The target was the 16S rRNA (guanine(966)-N(2))-methyltransferase RsmD from Alphaproteobacteria.

Target sequence: MRVITGIAKGKKLISSKDNNIRPTSDKVKMGIFNVLSHGNVNFRFEDSAVLDLFSGSGALGIEALSRGANNCLFVDKSRESLSICEKNVISCNFSEKSSSKLFDLGSNRAFNYGSKFDLIFADPPYKNDFAPIIFNFLTNNQLFKKGSLIVIEESIDQKLTANKRFKQIANKVYGNTQVLFFEVI

Starting minibinder sequence: SKAKKYKKEMNKLQKFAIENILELSEEEYNKLQEAKQAVYKLYKEYKKNGGEDPKTKKYRKKEYKKYKKIYKKKKFSKKFRKMLKKYIKLLK

Predicted complex (target, then binder):
């Protein structure tokens, strides 16, 4: 997988050695950023704060940084994944714009992070109903503001329930995966 | 220069955290990442202002006191505490 656009365009990213863990495909990543960059969304990356939940190799957060995001926090419970993510961050020269945090969103522990994010990616490792968990986590830890965008990858078999705070503004289907775009109201 | 020292120490914190992620506890790893971000903040302010202004000095002193208390706690590994000692010295 390579960075598609921006100041790190063409940089090759290391992926997980575990064949049972699949990173976001180049097609899905291109589709996500096409939606973000165009049409009614037209997200401005400059000066934005990005949160990459279930970051894996960091592909989504790194792409946002390459397109001009101010900073990105990478979150994953896997030490192997965050090790790969941090190597990719260094390779792209984004060390000064990035941080990472080992954290399990399913845990009862406090997240203890005092910043809000403009753009939030969530690509959970299992195609189960993670959206309620993600929304509760974001709300309980006050990680967004009005107008923040939340991008969730999920199985097409999973029907996501609307939340009062999170208006669905777009979706795209890629095989058995859907990508849902929400705006915080 | 002080800015150059901050950037060098930020890079050391990041490298240490990555190289030791399998041995460090979650709390230890996350505290090293927080320390890296604090050093980056000091670096940015020092570069922006051409030196350390009173607000940045207050922030640095507060971080120093915080991590001196953390350093005294026995629950952390020797490897983590050794790196934390270097970080505390940087903040002094």

Every structure and outcome below was predicted by computer, and none was measured at the bench.

## Step 1: Met10 and Leu22

With p.Met10Phe and p.Leu22Gln, both in helix 1, the binder ranked higher than the starting design. Met10 had rested against target Glu96, and the phenylalanine ring covered Ser95 as well. Gln22 gave up leucine's packing against target Arg79 and only grazed that residue and Glu80. The ring's broader coverage seemed the likelier benefit, although the mutations were not tested separately. This variant became the parent sequence.

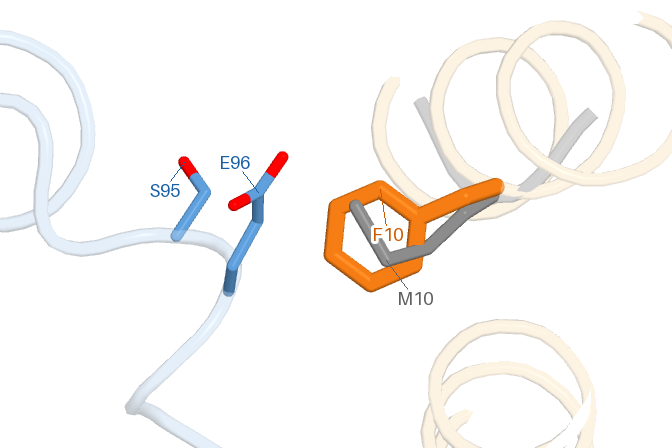
Binder p.Met10Phe beside target Ser95 and Glu96, with the old side chain gray, the new one orange and target residues blue. Throughout, dashed lines are the polar contacts of just the one model drawn; the text goes by what most predictions agree on, which may be fewer bonds.

## Step 2: Along helix 2

The combination of p.Glu26Tyr, p.Asn30Thr, p.Gln33Leu and p.Lys36Tyr ranked far lower than the parent sequence and was dropped. Binder Glu26 and Lys36 had formed salt bridges with target Arg109 and Glu86, while binder Asn30 and Gln33 had hydrogen-bonded to the target's strand backbone at Leu102 and Ser100. The variant could not be placed reliably, perhaps because so much polar pairing was altered at once.

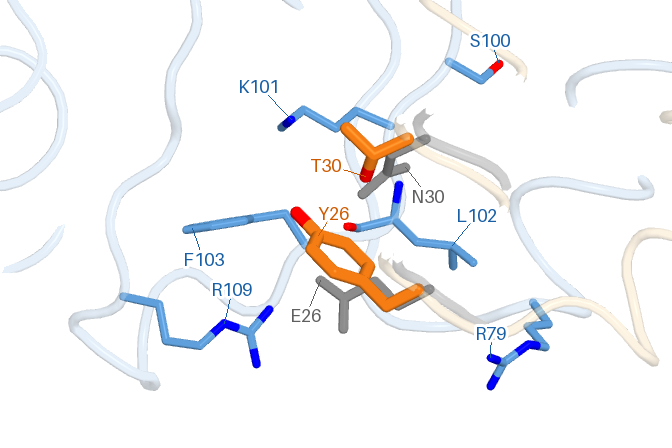
Binder p.Glu26Tyr and p.Asn30Thr, overlaid on the parent's pose, with target Arg79, Ser100 to Phe103 and Arg109.

## Step 3: Asn30 and Gln33

Together, p.Asn30Trp and p.Gln33Arg underperformed severely in silico. No dependable binding mode emerged, so the new contacts were unknown. The original amides had reached the target's backbone, and such a close approach may have left little room for an indole and a long, charged side chain.

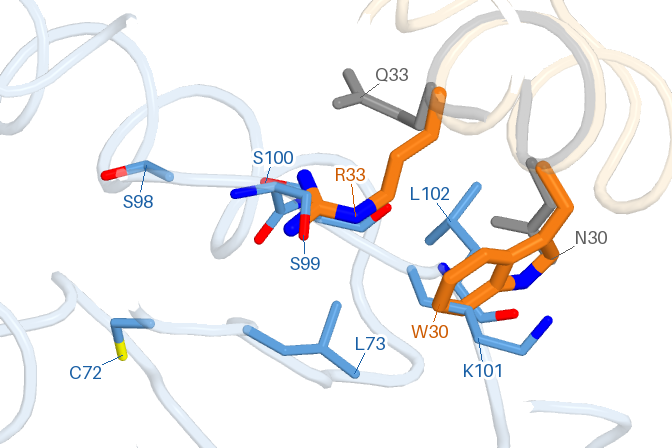
Binder p.Gln33Arg and p.Asn30Trp, overlaid on the parent's pose, with target Cys72, Leu73 and Ser98 to Leu102.

## Step 4: A ring and an acid

The pair p.Asn30Phe and p.Gln33Asp was expected to hurt binding greatly. Asp33 kept the hydrogen bond to the backbone of target Ser100, but Phe30 lay against target Tyr113, abandoning Lys101 and Leu102. The salt bridges from binder Lys7 and Lys36 also disappeared. A phenyl ring cannot reproduce asparagine's hydrogen bond to the strand, which plausibly contributed.

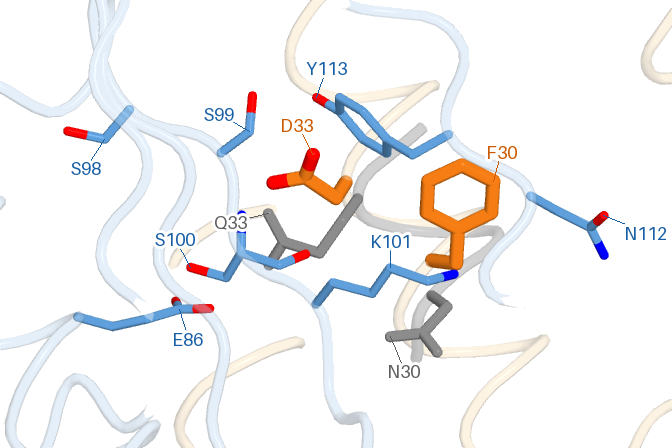
Binder p.Asn30Phe and p.Gln33Asp with target Glu86, Ser98 to Lys101, Asn112 and Tyr113.

## Step 5: Gln14 and Glu26

A variant carrying p.Gln14Asn in helix 1 and p.Glu26Arg in helix 2 ranked lower than the parent sequence. Gln14 had packed against target Ile90 and hydrogen-bonded to Ser95, whereas the shorter asparagine hardly reached either. Arg26 still leaned on target Leu102 but put a positive charge beside Arg109, the glutamate's former partner. Lost reach and charge repulsion were both reasonable explanations.

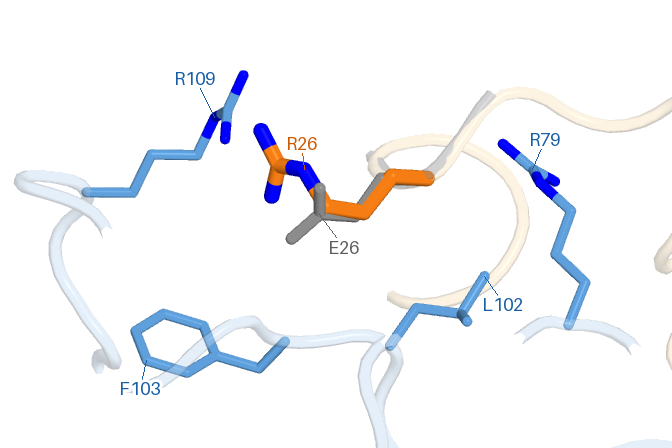
Binder p.Glu26Arg among target Arg79, Leu102, Phe103 and Arg109.

## Step 6: Polar residues in helix 1

Introducing p.Phe10Asn and p.Ile18Glu made the binder underperform in silico. Asn10 only skimmed target Ser95 and Glu96, which the ring had covered. Ile18 had packed against target Glu86 and Ile90, while Glu18 lay against Lys87 and Ile90. Both mutations removed nonpolar surface from the contacting face of the helix, the probable source of the loss.

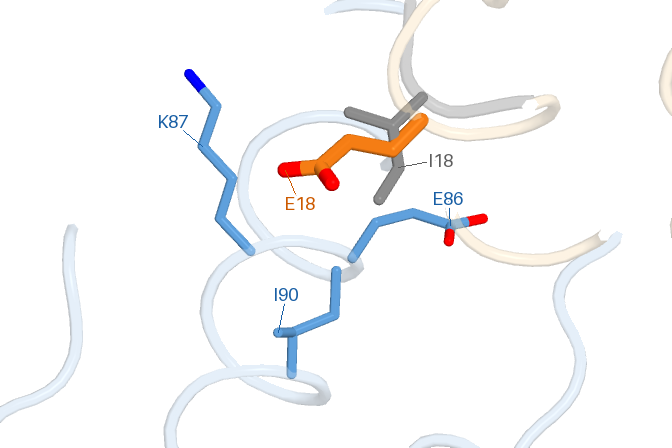
Binder p.Ile18Glu beside target Glu86, Lys87 and Ile90.

## Step 7: Around the connecting loop

The set p.Ile21Gln, p.Gln22Tyr, p.Leu24Trp and p.Tyr29Val ranked far lower. Ile21, near the end of helix 1, had nestled against target Arg79, Leu82 and Ser83; glutamine instead hydrogen-bonded to Ser83 and Glu86. In helix 2, Val29 still touched target Leu102 but lacked tyrosine's contacts with Glu86 and Ser100. Tyr22 gained packing against target Glu80 and Ser83, and Trp24 preserved the loop's backbone hydrogen bond to target Arg79. The new contacts apparently could not replace those of Ile21 and Tyr29.

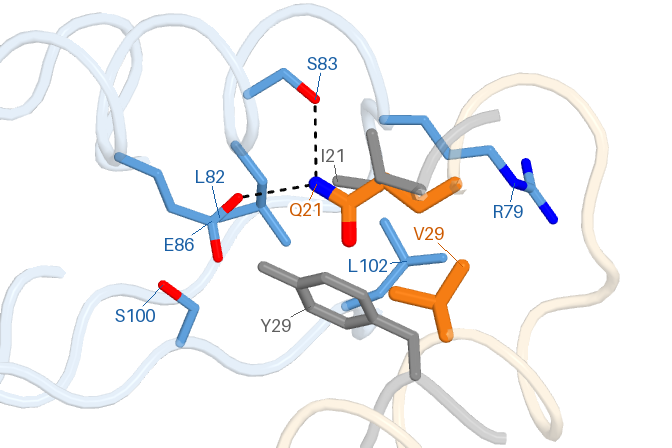
Binder p.Ile21Gln and p.Tyr29Val with target Arg79, Leu82, Ser83, Glu86, Ser100 and Leu102.

## Step 8: Helix 1 and Tyr40

Combined, p.Gln14Asn, p.Ala17Leu, p.Ile21Gln and p.Tyr40Arg were expected to hurt substantially. Asn14 again scarcely reached target Ile90 and Ser95, Leu17 found no stable partner, and Gln21 lacked isoleucine's contact with target Leu82. In helix 2, Arg40 gained hydrogen bonds to target Ser99 and the backbone of Ser95 and Ser98. The contacts therefore pointed to a loosened helix 1 as the main cost.

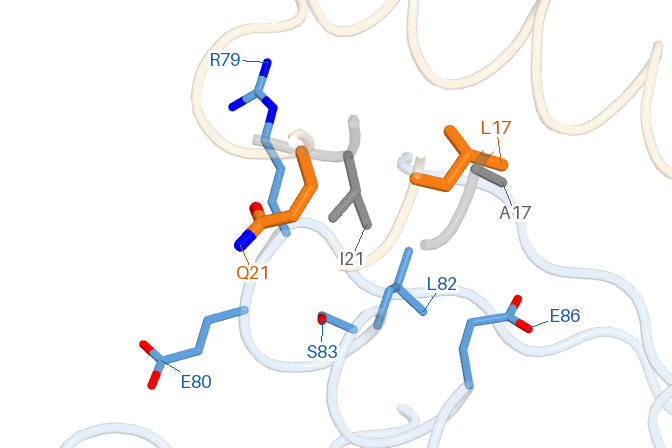
Binder p.Ile21Gln and p.Ala17Leu facing target Arg79, Glu80, Leu82, Ser83 and Glu86.

## Step 9: Both helices and the loop

The variant with p.Lys7Arg, p.Ile21Glu, p.Ser25Ala and p.Asn30Asp underperformed by a wide margin in silico. Its position on the target was uncertain. In the parent sequence, Lys7 had paired with target Glu96, and Ser25 had merely brushed target Arg79. The new acids were the stronger suspects, since one put a charge where Ile21 had met target Leu82 and the other removed the hydrogen-bond donor of Asn30.

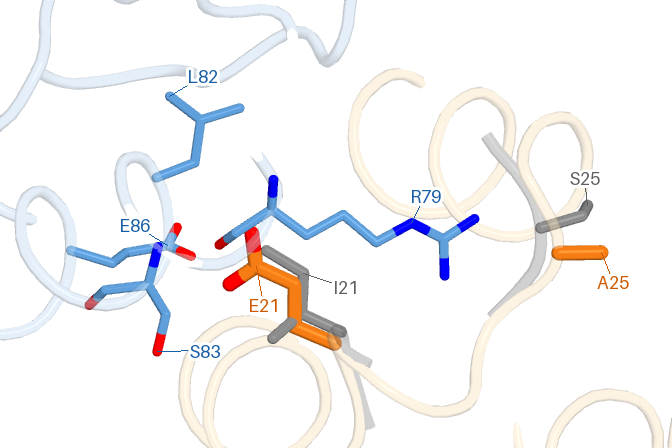
Binder p.Ile21Glu and p.Ser25Ala with target Arg79, Leu82, Ser83 and Glu86.

## Step 10: Ile18, Ser25, Glu26 and Gln37

With p.Ile18Pro, p.Ser25Met, p.Glu26Lys and p.Gln37Met, the design ranked far below the parent sequence. No trustworthy complex was predicted, leaving only general chemistry as a guide. Proline could have distorted helix 1 where it met target Glu86 and Ile90. Lys26 reversed the charge that had faced target Arg109, and methionine was a poor substitute for the Gln37 hydrogen bond to target Ser99.

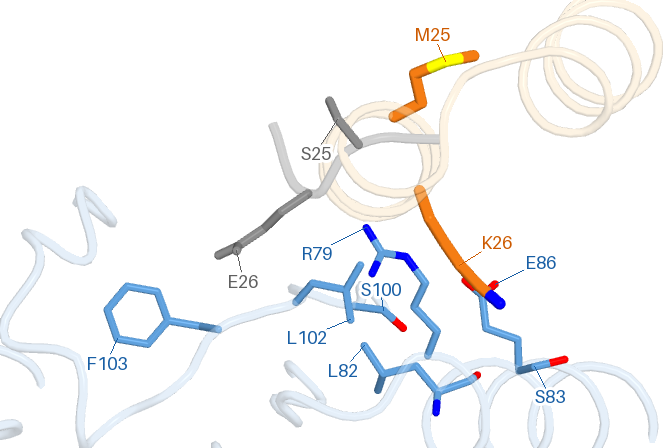
Binder p.Glu26Lys and p.Ser25Met, overlaid on the parent's pose, with target residues including Arg79, Leu82, Leu102 and Phe103.

## Step 11: Ala17, Ile18, Tyr29 and Gln37

The mutations p.Ala17Tyr, p.Ile18Trp, p.Tyr29Val and p.Gln37Asp were jointly expected to hurt a great deal. The binder took up no well-defined position. Adjacent large rings may have crowded the target helix near Glu86 and Ile90, while valine shortened the side chain that had spanned target Glu86, Ser100 and Leu102. The effect of Asp37 could not be separated from these changes.

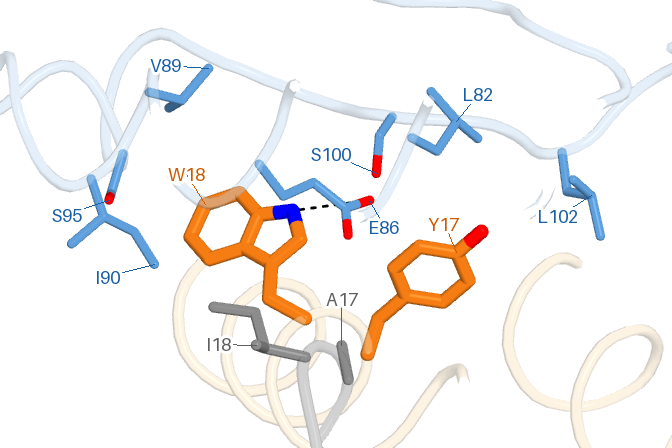
Binder p.Ile18Trp and p.Ala17Tyr with target residues including Leu82, Glu86, Val89 and Ile90.

## Step 12: Gln14, Gln22, Leu24 and Tyr40

A design bearing p.Gln14Arg, p.Gln22Ala, p.Leu24Val and p.Tyr40Trp ranked about level with the parent sequence, which was retained. Arg14 made only glancing contact with target Ile90 and Ser95, and Ala22 remained marginal. Val24 kept the hydrogen bond to target Arg79, as suited a main-chain interaction. Trp40 packed against target Glu96 without tyrosine's hydrogen bond. Binder Lys7 and Lys36 lost their salt bridges, but new hydrogen bonds to target Ser98, Ser99 and Ser100 may have compensated.

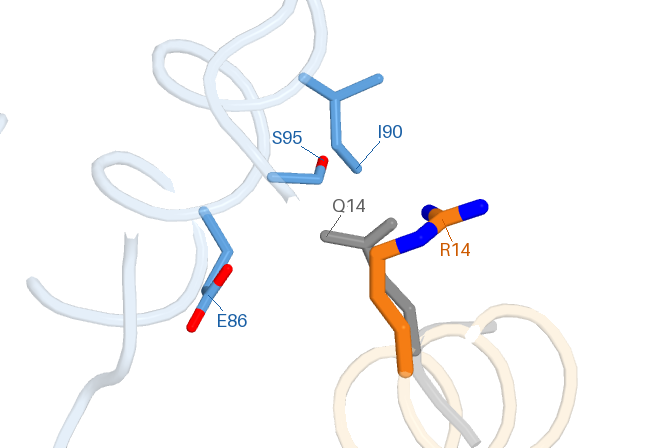
Binder p.Gln14Arg near target Glu86, Ile90 and Ser95.

## Step 13: Arginines in helix 2

Adding p.Gln37Arg and p.Tyr40Arg left the ranking essentially unchanged, and neither was carried forward. Arg37 packed against target Ser99 and Tyr113 but lost glutamine's hydrogen bond. Arg40 again bonded to target Ser95, Ser98 and Ser99, a gain perhaps offset by reduced packing at binder Phe10 and Ile18. Its tolerance here suggested that the damage in step 8 had come from helix 1.

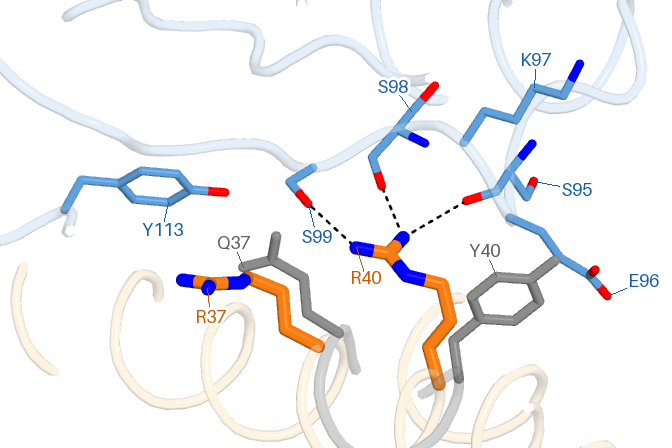
Binder p.Tyr40Arg and p.Gln37Arg alongside target Ser95 to Ser99 and Tyr113.

## Step 14: The loop and helix 2

Taken together, p.Leu24Phe, p.Glu26Gln, p.Tyr29Phe and p.Tyr40Glu underperformed heavily in silico. The modelled complex was too uncertain for its contacts to be read. Gln26 removed the charge that had paired with target Arg109, Phe29 lacked the hydroxyl that had bonded to target Glu86, and Glu40 put an acid where tyrosine had met target Glu96. Any of these could have mattered.

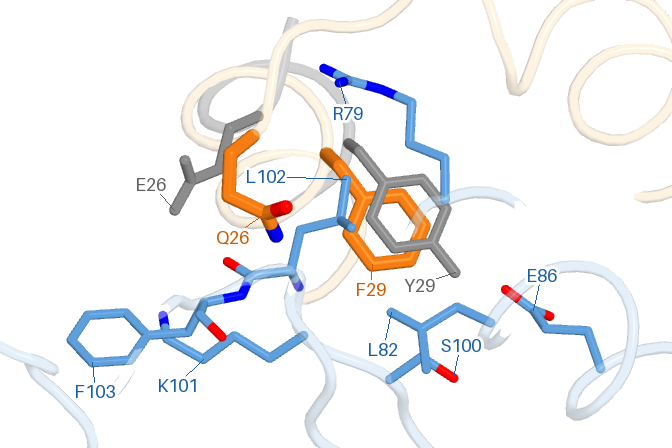
Binder p.Tyr29Phe and p.Glu26Gln, overlaid on the parent's pose, with target Arg79, Leu82, Glu86 and Ser100 to Phe103.

## Step 15: Ile21 and Gln33

Pairing p.Ile21Lys with p.Gln33Leu gave a design that ranked much lower. Lys21 held on to target Arg79 but no longer packed against Leu82 or Ser83. Leu33 touched target Ser100 without glutamine's hydrogen bonds. Binder Phe10 and Ile18 also lost packing, suggesting that helix 1 had become less well seated along its length.

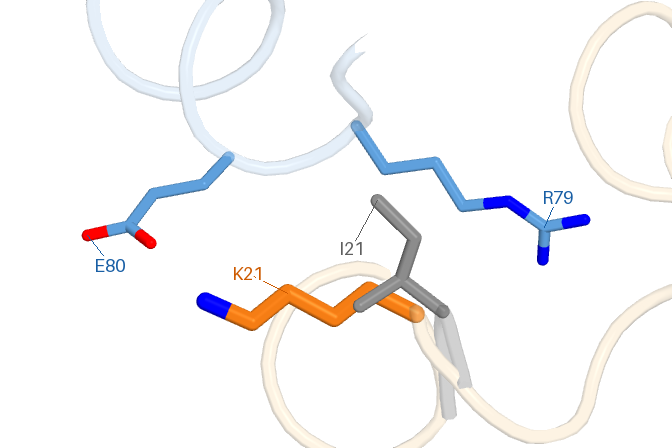
Binder p.Ile21Lys with target Arg79 and Glu80, the parent binder superimposed on the new pose.

## Step 16: Ala17 and Ile21

In helix 1, p.Ala17Tyr and p.Ile21Met were expected to hurt considerably. Tyr17 packed against target Glu86, which alanine had only brushed, and the salt bridge from binder Lys36 to that residue vanished. Met21 retained target Leu82 and Ser83 but lost both the packing and the backbone hydrogen bond with Arg79. Isoleucine's branched shape may thus have mattered beyond its hydrophobicity, though the tyrosine could equally have been responsible.

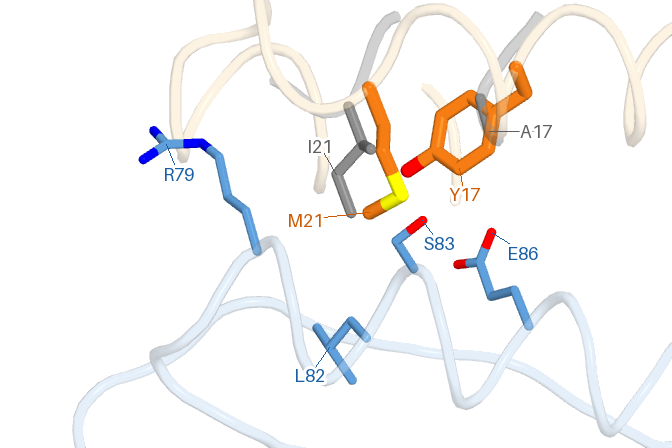
Binder p.Ile21Met and p.Ala17Tyr facing target Arg79, Leu82, Ser83 and Glu86.

## Step 17: Gln22, Leu24, Lys36 and Gln37

The binder with p.Gln22Glu, p.Leu24Arg, p.Lys36Ile and p.Gln37Asn ranked far lower than the parent sequence. It could not be positioned with any certainty. Ile36 could not form lysine's salt bridge to target Glu86, but step 12 had lost that bridge without penalty. Like charges offered another possibility, with Glu22 near target Glu80 and Arg24 near target Arg79, but the cause remained unresolved.

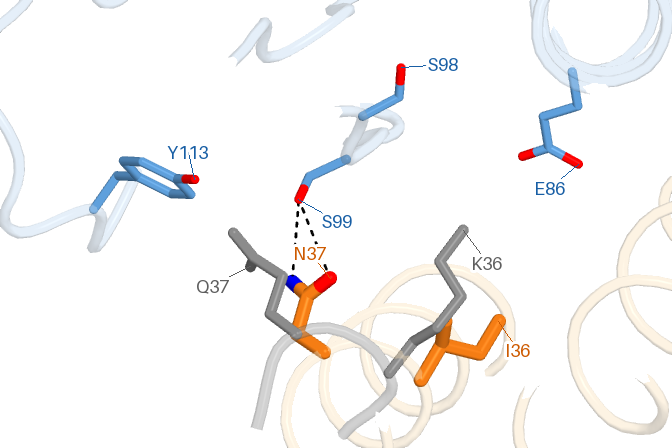
Binder p.Gln37Asn and p.Lys36Ile with target Glu86, Ser98, Ser99 and Tyr113.

## Step 18: Asn11, Ile18, Gln33 and Gln37

The combination of p.Asn11Tyr, p.Ile18Leu, p.Gln33Phe and p.Gln37Asp outperformed the parent sequence in silico and was kept. Asn11 had lacked a stable partner, whereas Tyr11 packed against target Glu96 and hydrogen-bonded to it. Leu18 stayed on target Glu86 and exchanged Ile90 for Ser83 and Lys87. Phe33 traded glutamine's hydrogen bonds for packing across target Glu86, Ser99 and Ser100, and Asp37 maintained the bond to target Ser99.

Nearby, binder Gln14 regained a hydrogen bond to target Glu86, while binder Tyr29 and Lys36 switched from that glutamate to target Ser100 and Ser98. Broader packing by both helices probably helped, though no single mutation could be credited.

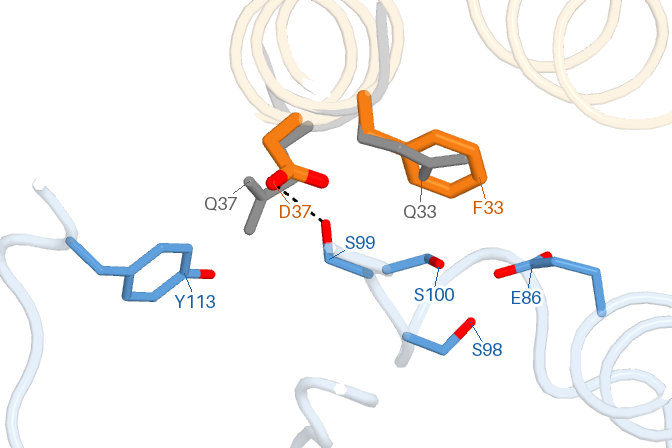
Binder p.Gln33Phe and p.Gln37Asp with target Glu86, Ser98, Ser99, Ser100 and Tyr113.

## The resulting design and the target's preferences

The best design came from step 18 and carried p.Met10Phe, p.Asn11Tyr, p.Ile18Leu, p.Leu22Gln, p.Gln33Phe and p.Gln37Asp. It ranked higher than the starting design, and its interface was predicted with confidence.

Final sequence: SKAKKYKKEFYKLQKFALENIQELSEEEYNKLFEAKDAVYKLYKEYKKNGGEDPKTKKYRKKEYKKYKKIYKKKKFSKKFRKMLKKYIKLLK

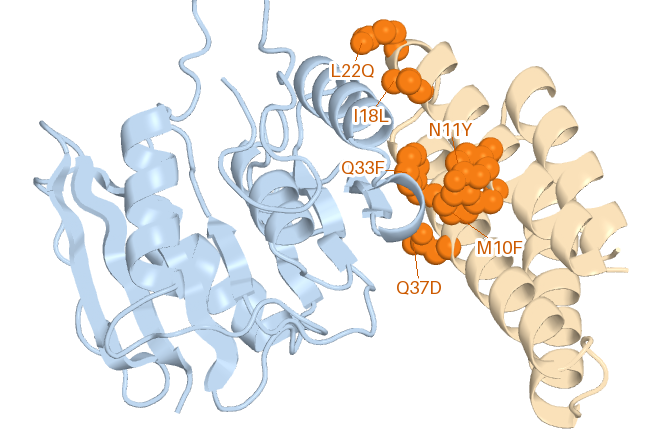
The whole final complex, with the target pale blue, the binder pale orange and side chains that differ from the start as orange spheres.

Because mutations always came in groups, the preferences at individual positions were inferences. On binder helix 1, the predictions favored aromatic residues at 10 and 11 beside target Glu96, leucine or isoleucine at 18 against the target helix, and isoleucine at 21 against target Arg79, Leu82 and Ser83. On helix 2, they favored glutamate at 26 opposite target Arg109, tyrosine at 29 over target Ser100 and Leu102, and asparagine at 30 to bond with the target's strand backbone. Position 33 accepted either glutamine's hydrogen bonds or phenylalanine's broad packing, and lysine remained the safest choice at 36.

Binder positions 14, 22, 24, 37 and 40 allowed some variation, although extra hydrogen bonds did not guarantee a higher rank. The predictions disfavored designs with bulk at 17, a shorter amide at 14, or glutamate, proline or tryptophan at 18. Above all, they favored preserving binder Ile21, Glu26, Tyr29 and Asn30, since every variant that replaced any of them ranked lower.